# Reshaping a Three-Helix Minibinder Against an Aha1-Type Domain

The target is an Activator of Hsp90 ATPase homologue 1/2-like C-terminal domain-containing protein from Gammaproteobacteria; the sequence used may be one domain of it. The family takes its name from Aha1, a co-chaperone that stimulates the ATPase activity of Hsp90. Structures and binding effects alike are computed here, not measured, so whether any of these designs really binds is unknown.

Target sequence: MPWAHFWKSATQRRSDMALAVENPSETVQLRHHYNAPREQVFRAWTDPEALGQWFGPQSHTCKVEKLDVREGGDYQLRLIPTDENEDSDCGGNASADSICAGTFVSIQAPEKLVMTFGWIQNGADISDTLISVRFVEADGGTDLVLTHERLPTEEMRQAHAGGWQSSLECLETFLRI

The site combines two kinds of surface. One is largely nonpolar, with the target's P57, L79, W119, M156, A159 and W164. The other is acidic, with the target's D83, E84, E86, D87 and D97, and with E154 and E155 on a helix near the nonpolar patch.

The binder is a 63-residue minibinder with three helices.

Starting sequence: MWREELREMLDRAREEAASLPEEERPLYGPVLFFRPPDPSLTREERRERRRIIRRFLEEIARQ

In the starting model, the binder's helix 1 lies near the target's E155, with R12 in a salt bridge to it. Helix 2 places F34 in the nonpolar patch, and helix 3 points R43, R46, R47 and R50 at the acidic residues. This design is the first baseline. Each variant below is compared with the baseline of its moment, and replaces it only if the prediction improves.

## 1. E16Y and F34Q

Two mutations are made together. E16, on helix 1, hydrogen-bonds to the target's T153 and to the backbone of E154 and E155. F34, on helix 2, is buried among P57, L79, W119, H160, G163 and W164.

The modelled interaction gets weaker, and the baseline stays. The model gives neither new side chain a reliable position, so there are no new contacts to read. One likely factor is that glutamine is polar and lacks the aromatic ring that suited this nonpolar pocket, though E16Y changes at the same time.

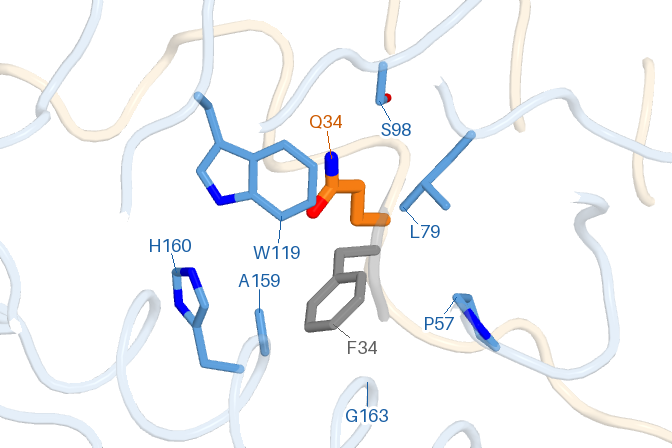
F34Q laid onto the earlier design's pose, with the old side chain in gray, the new one in orange and the target's P57, L79, W119 and H160 in blue. Dashes in these pictures mark polar contacts in a single prediction; only those that persist from model to model count as bonds in the text.

## 2. Y28L

This variant has a single mutation. Y28, on helix 2, only grazes the target's T153 and E155.

The modelled interaction gets much stronger, and Y28L joins the baseline. L28 itself makes no lasting contact with the target, while the binder's L20 now rests against M156. These contacts are too few to explain so large a gain.

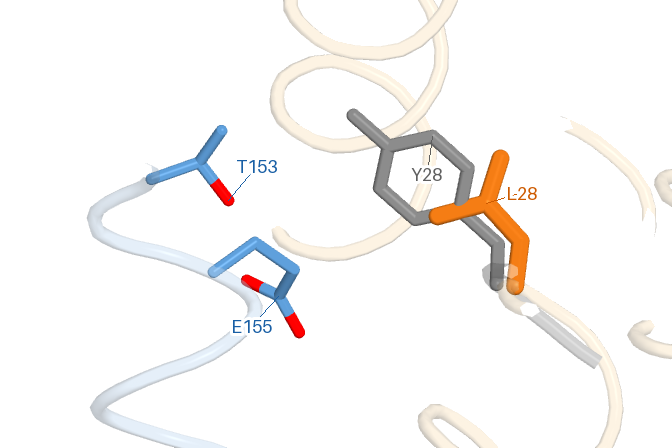
Y28L beside the target's T153 and E155.

## 3. P30G, F33L, F34A and I52A

Three of these mutations fall on helix 2 and one on helix 3. P30 sits against the target's W119 and Q121, F33 brushes H60, and F34 fills the nonpolar pocket. I52 has no steady contact with the target.

The modelled interaction gets much weaker, so the baseline is kept. No new side chain is placed with confidence. Alanine is far smaller than phenylalanine and probably leaves much of the pocket unfilled, but the other three mutations may share the blame.

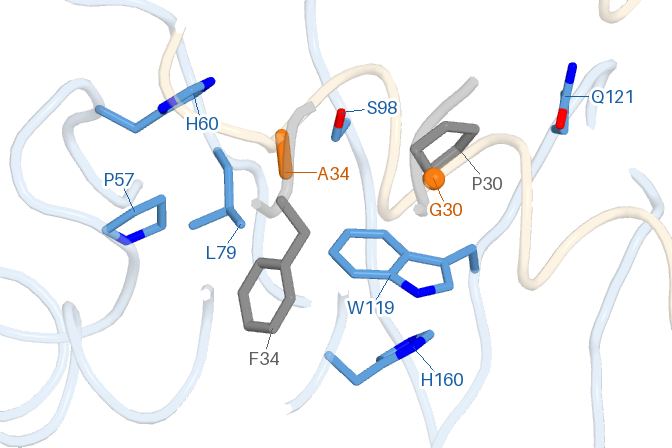
F34A and P30G near the target's P57, L79, W119, Q121 and H160.

## 4. L27N and V31A

Both mutations are on helix 2. L27 leans on the target's I126, and V31 contacts M156 and H160.

Here the modelled interaction gets stronger, and both mutations are carried forward. N27 hydrogen-bonds to the target's Q121, a polar partner that plausibly suits asparagine better than leucine. A31 keeps M156 but gives up H160. Elsewhere, A13 gains contact with E155, L20 moves from M156 to P152, P26 also reaches P152, and R54 loses a salt bridge with E84. The two mutations cannot be credited separately.

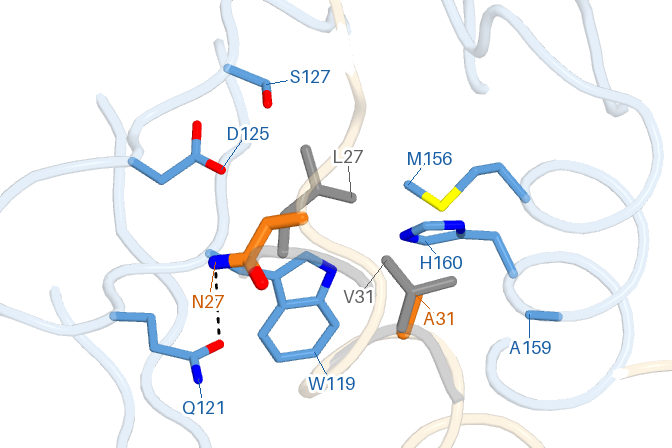
L27N and V31A near the target's W119, Q121, M156 and H160.

## 5. F34Y, P36A, R46M and R50K

F34 still occupies the nonpolar pocket. P36, in the loop after helix 2, touches the target's G162 and S166. On helix 3, R46 comes lightly against D83, while R50 forms salt bridges with D83 and E84.

The prediction is a much weaker interaction, and the baseline does not change. None of the four new side chains has a dependable placement. Tyrosine keeps the ring but adds a polar hydroxyl, which may be unwelcome in a nonpolar pocket; the variant does not separate this from the other changes.

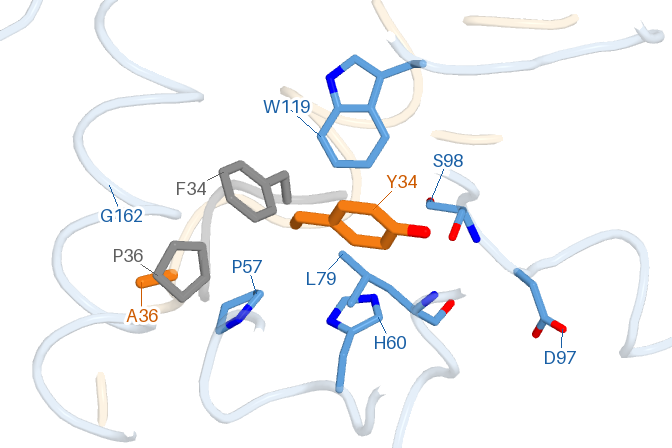
F34Y and P36A laid onto the earlier design's pose, near the target's P57, L79, W119 and G162.

## 6. L28M, R35Q, R43G and R50A

L28 lightly meets the target's M156. R35, in the loop after helix 2, pairs with E155 and lies against A159. R43 contacts N85, and R50 holds its salt bridges with D83 and E84.

The modelled interaction gets much weaker, leaving the baseline as it was. M28 touches M156 as lightly as before, and Q35 keeps A159 but not the salt bridge. G43 reaches nothing steadily, and A50 merely grazes N85 and C90. The binder's E16 now lies close to E155, which has the same charge. Removing three positive charges beside an acidic surface probably contributes, though no single mutation can be singled out.

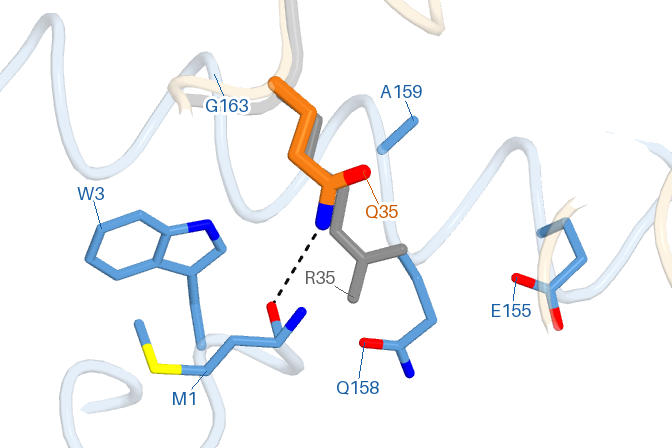
R35Q near the target's E155, Q158 and A159.

## 7. R12Y, E16L, L20M and P36D

On helix 1, R12 has its salt bridge with the target's E155, and E16 its hydrogen bonds to T153 and to the backbone of E154 and E155. L20, in the following loop, touches P152, and P36 lies on G162 and S166.

The modelled interaction gets much weaker; the baseline survives. The new side chains cannot be located with confidence. Neither tyrosine nor leucine can supply the charge it replaces on helix 1, a plausible cause among several.

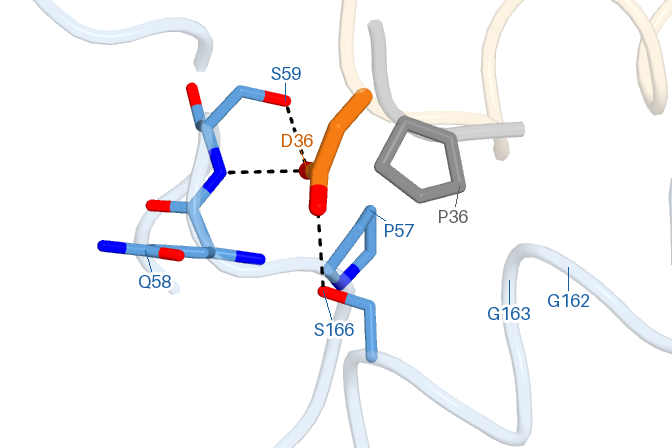
P36D near the target's P57, S59, G162 and S166.

## 8. A13L, L28Y, P30W and A31V

A13, on helix 1, contacts the target's E155. On helix 2, L28 skims M156, P30 sits against W119 and Q121, and A31 touches M156.

A much weaker interaction is predicted, and the baseline remains. The new side chains have no trustworthy positions. All four are bulkier than those they replace, so crowding is a reasonable inference, but which of them matters most is unclear.

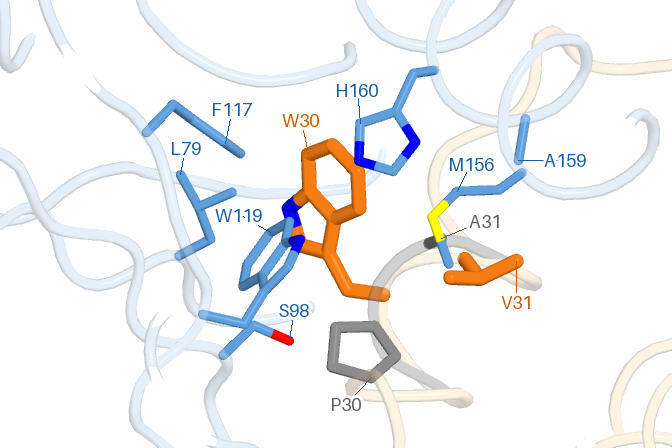
P30W and A31V near the target's L79, W119, M156, A159 and H160.

## 9. E24Q and R35D

E24, early in helix 2, has no steady contact with the target. R35 pairs with the target's E155 and rests on A159.

With these mutations the modelled interaction gets much weaker, and neither is kept. The binder shifts on the target. Q24 lightly meets P152 and M156, but D35 holds no contact. E16 now sits near the like-charged E155 and loses its packing against E154. R35D replaces a positive partner of E155 with a negative charge, which probably hurts in this setting.

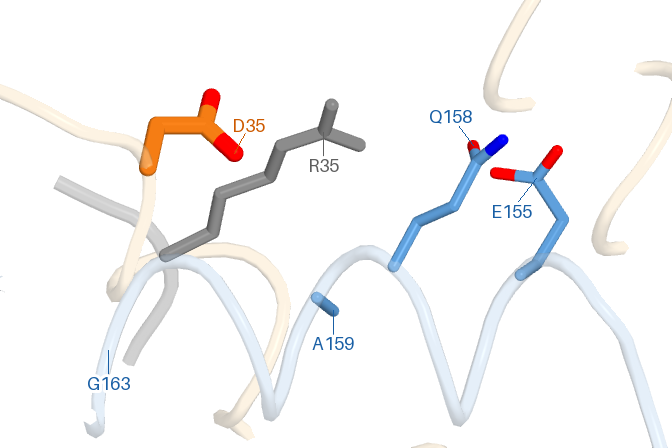
R35D near the target's E155, Q158 and A159.

## 10. E23S, P26A, P30G and E44A

E23, on helix 2, and E44, on helix 3, have no steady contact with the target. P26 lies on P152 and M156, and P30 on W119 and Q121.

The modelled interaction gets stronger, and all four mutations enter the baseline. S23 now meets the target's S127, A26 shifts to Q121, G30 only skims W119, and A44 still touches nothing. N27 gains a hydrogen bond to S127, and L20 trades P152 for T153. There are costs too: A31 loses M156, R35 loses its salt bridge with E155, and E16 comes close to that same acid. The contacts do not show which mutation helps.

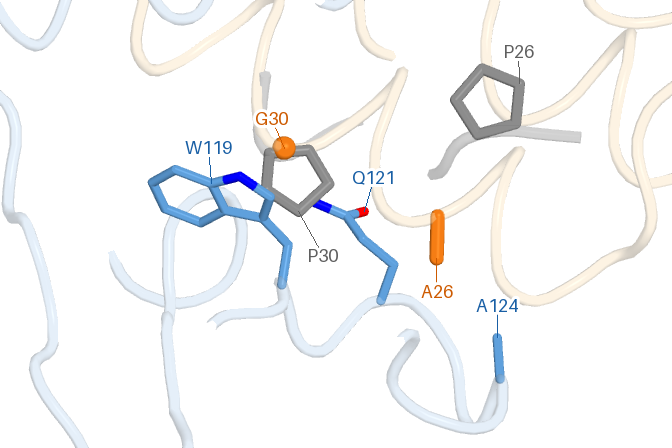
P26A and P30G, with the old binder laid onto the new pose, near the target's W119, Q121 and A124.

## 11. R43Y

The only mutation is on helix 3, where R43 contacts the target's D83 and its side chain hydrogen-bonds to that residue's backbone.

The modelled interaction holds about level, and the baseline keeps R43. Y43 loses the hydrogen bond but lies against both D83 and E86. Tyrosine's large side chain may make up in contact what it lacks in charge.

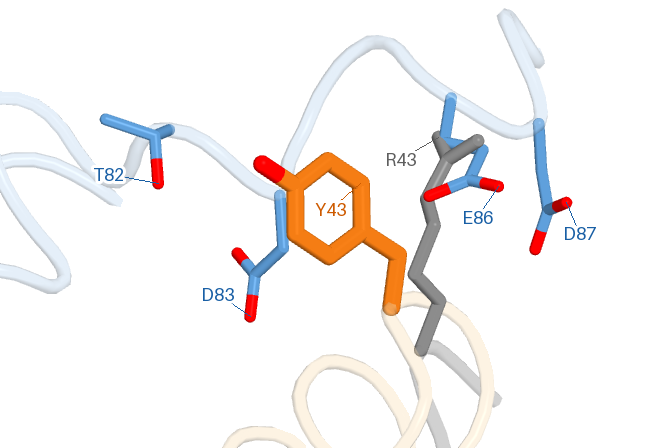
R43Y near the target's D83, E86 and D87.

## 12. R50E and R54V

Both mutations are on helix 3. R50 contacts the target's P81 and E84 and forms salt bridges with D83 and E84; R54 pairs with D97.

The modelled interaction gets weaker, and the baseline is unchanged. E50 keeps only P81, and V54 lightly touches S95 and A96. Contacts by A13, F33 and P36 also disappear. Giving up two positive charges, one of them for a negative charge facing acids, is the likely problem.

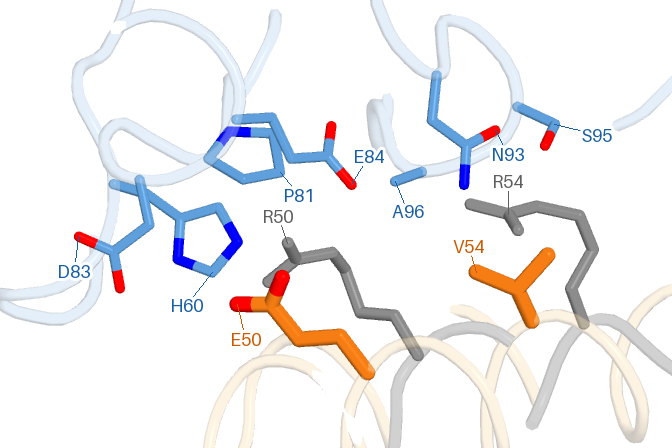
R50E and R54V near the target's P81, D83, E84, S95 and A96.

## 13. M1G, E24Q, F33L and R35D

M1 touches nothing on the target. E24 now contacts P152, F33 lies against D97, and R35 rests on A159 without a salt bridge to E155.

The modelled interaction gets stronger, and all four mutations are carried forward. Q24 hydrogen-bonds to the backbone of the target's R150 and contacts P152 and M156. L33 only brushes H60 and S98, D35 keeps A159, and G1 touches nothing. A31 gains A159 and R54 gains A96, while P36 loses G162, P37 loses S59, and R43 loses its hydrogen bond to D83. E24Q and R35D appeared together earlier with the opposite result. One possible reason is that R35 no longer had a salt bridge to lose.

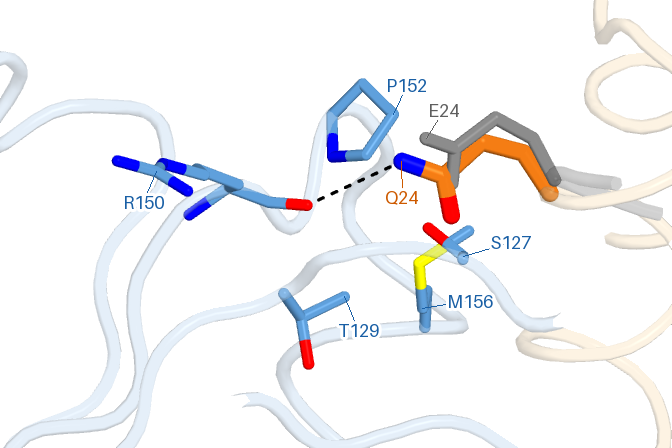
E24Q near the target's S127, R150, P152 and M156.

## 14. E16H, A31K, P37S and R47K

E16 keeps its hydrogen bonds to the target's T153 and to the backbone of E154 and E155. A31 touches A159 and H160, P37 grazes S59, and R47 forms a salt bridge with D87.

The modelled interaction gets much weaker, so the baseline holds. None of the new side chains settles into a reliable position. K47 keeps its positive charge, so charge loss there is not the explanation. K31 brings a long, charged side chain to a spot where small alanine sat against A159, one possible cause.

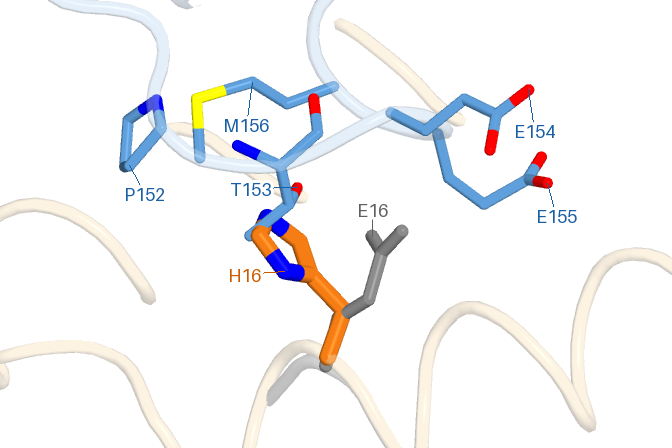
E16H laid onto the earlier design's pose, near the target's T153, E154 and E155.

## 15. Q24H and L57N

Q24 hydrogen-bonds to the backbone of the target's R150 and lies on P152 and M156. L57, late in helix 3, grazes Q121.

The modelled interaction barely changes, and the baseline is retained. H24 keeps only P152, while the backbone of N57 hydrogen-bonds to Q121. N27 swaps packing on W119 for packing on S127, and R46 loses its salt bridge with D83. Gains and losses may roughly cancel.

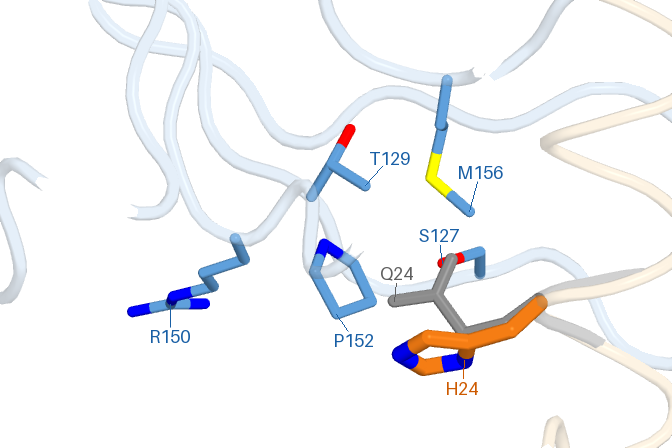
Q24H near the target's S127, R150, P152 and M156.

## 16. Q24M

Position 24 is changed alone, from the same Q24 with its hydrogen bond to R150 and its contacts with P152 and M156.

The modelled interaction stays much the same, and so does the baseline. M24 loses the hydrogen bond but keeps both nonpolar neighbors, a surface that suits methionine and may offset the loss. Nearby, S23 and N27 exchange their S127 contacts for hydrogen bonds to D128, S23 also meets I126, and E22 loses A124.

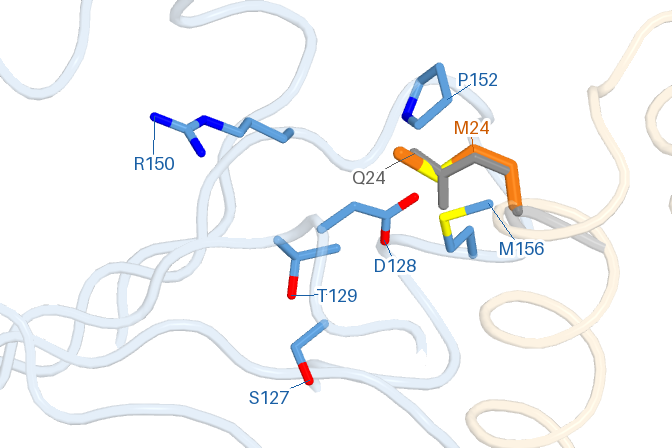
Q24M near the target's D128, R150, P152 and M156.

## 17. L20I and E22Q

L20 contacts the target's T153, and E22, at the start of helix 2, contacts A124.

Again the modelled interaction is about unchanged, and neither mutation is adopted. I20 moves to P152, and Q22 has no steady contact. Q24 trades M156 for S127, N27 now bonds to the backbone of S127 instead of its side chain, and R54 gains a hydrogen bond to S98. Isoleucine is as nonpolar as leucine and similar in size, which fits the small effect.

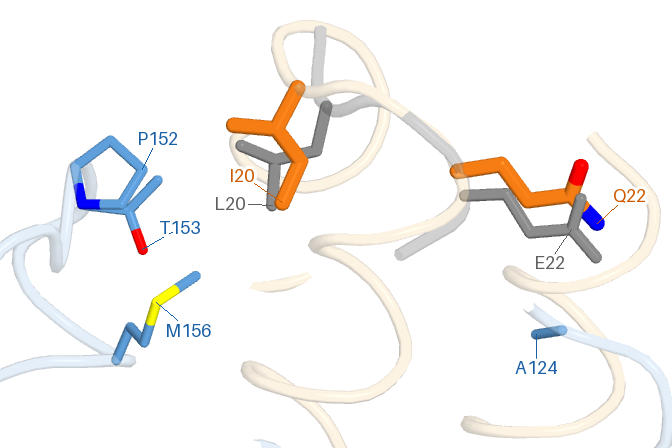
L20I and E22Q near the target's A124, P152, T153 and M156.

## 18. E22D, Q24R, L33F and R47Y

E22 touches the target's A124, and Q24 makes its usual contacts with R150, P152 and M156. L33 brushes H60 and S98, and R47 pairs with D87.

The modelled interaction gets much weaker, and the baseline is kept. R24 forms a salt bridge with the target's E26 and still bonds to the R150 backbone, but loses M156. D22 touches nothing steadily, F33 does no more than L33 did, and Y47 lies on E86 and D87 without a salt bridge. S23 and A31 also lose contacts. The lost charge pairing at position 47 may matter, but the contacts do not clearly account for so large a drop.

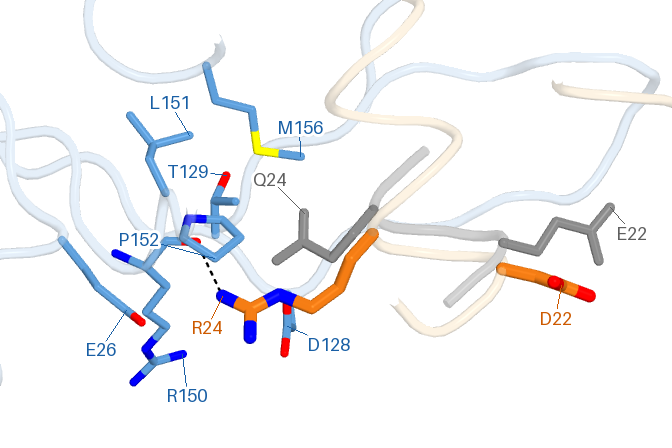
Q24R and E22D near the target's E26, R150, P152 and M156.

## 19. E16P, L28Y, G30A and R47N

E16 has its hydrogen bonds to the T153 region, L28 now contacts the target's E155 and M156, G30 skims W119, and R47 pairs with D87.

The modelled interaction gets much weaker, and the baseline stands. No new side chain is placed reliably. Proline and asparagine both lack the charges they replace, a likely contributor, though the four mutations cannot be separated.

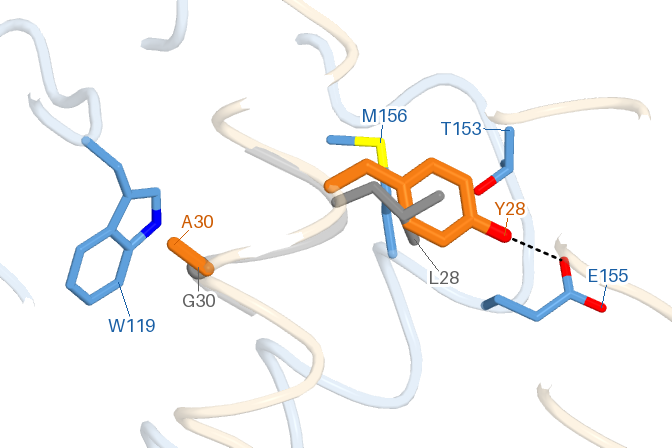
L28Y and G30A near the target's W119, T153, E155 and M156.

## The best design

The best design is the baseline set by M1G, E24Q, F33L and R35D, built on the earlier gains. Its modelled interaction is much stronger than that of the starting design, and its predicted interface is confident.

Final sequence: GWREELREMLDRAREEAASLPESQRANLGGALLFDPPDPSLTRAERRERRRIIRRFLEEIARQ

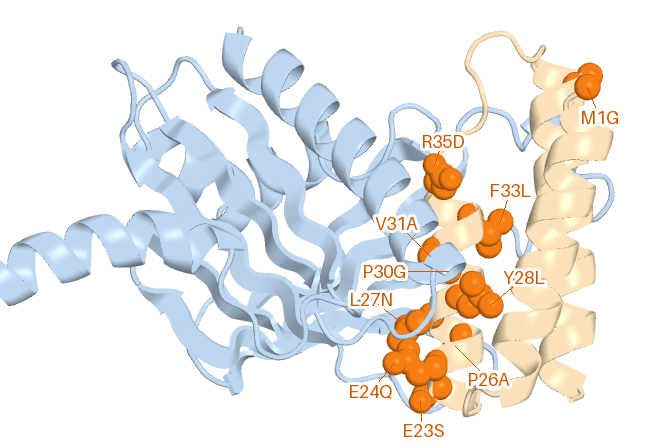
The whole final complex, with the target in pale blue, the binder in pale orange and the side chains that differ from the start as orange spheres.

## What this target wants from a binder

The predictions favor a large, nonpolar aromatic side chain at position 34, among the target's P57, L79, W119, H160, G163 and W164. Glutamine, alanine and tyrosine there all belong to losing variants, though never alone.

Along helix 3, they favor positive charge facing the target's acids. In the best design, R43 pairs with E86, R46 with D83, R47 with D87, and R50 with D83 and E84. Variants that remove charge at 46, 47, 50 or 54 all lose, always in combination. Position 43 looks more tolerant, since tyrosine alone changes little.

On helix 1, the favored pair is R12, in a salt bridge with E155, and E16, bonded to T153 and to nearby backbone. Every replacement of E16 falls in a losing variant, despite its closeness to E155.

Helix 2 calls for finer choices. Leucine at 28 has the clearest support, because Y28L wins alone and both returns to tyrosine lose in company. Asparagine at 27 offers hydrogen bonds to a polar part of the target. Small residues at 26, 30 and 31 occur in the best design, and bulkier ones at 30 and 31 occur in losing variants, but glycine at 30 has appeared on both sides. Position 24 accepts glutamine, histidine or methionine about equally.

What to avoid, by these predictions, is polarity or lost bulk at 34, negative charge facing the acids near helix 3, and added bulk along helix 2. Position 35 adds a caution: aspartate appears in both a losing and a winning variant, so a mutation is best judged in the design that will carry it.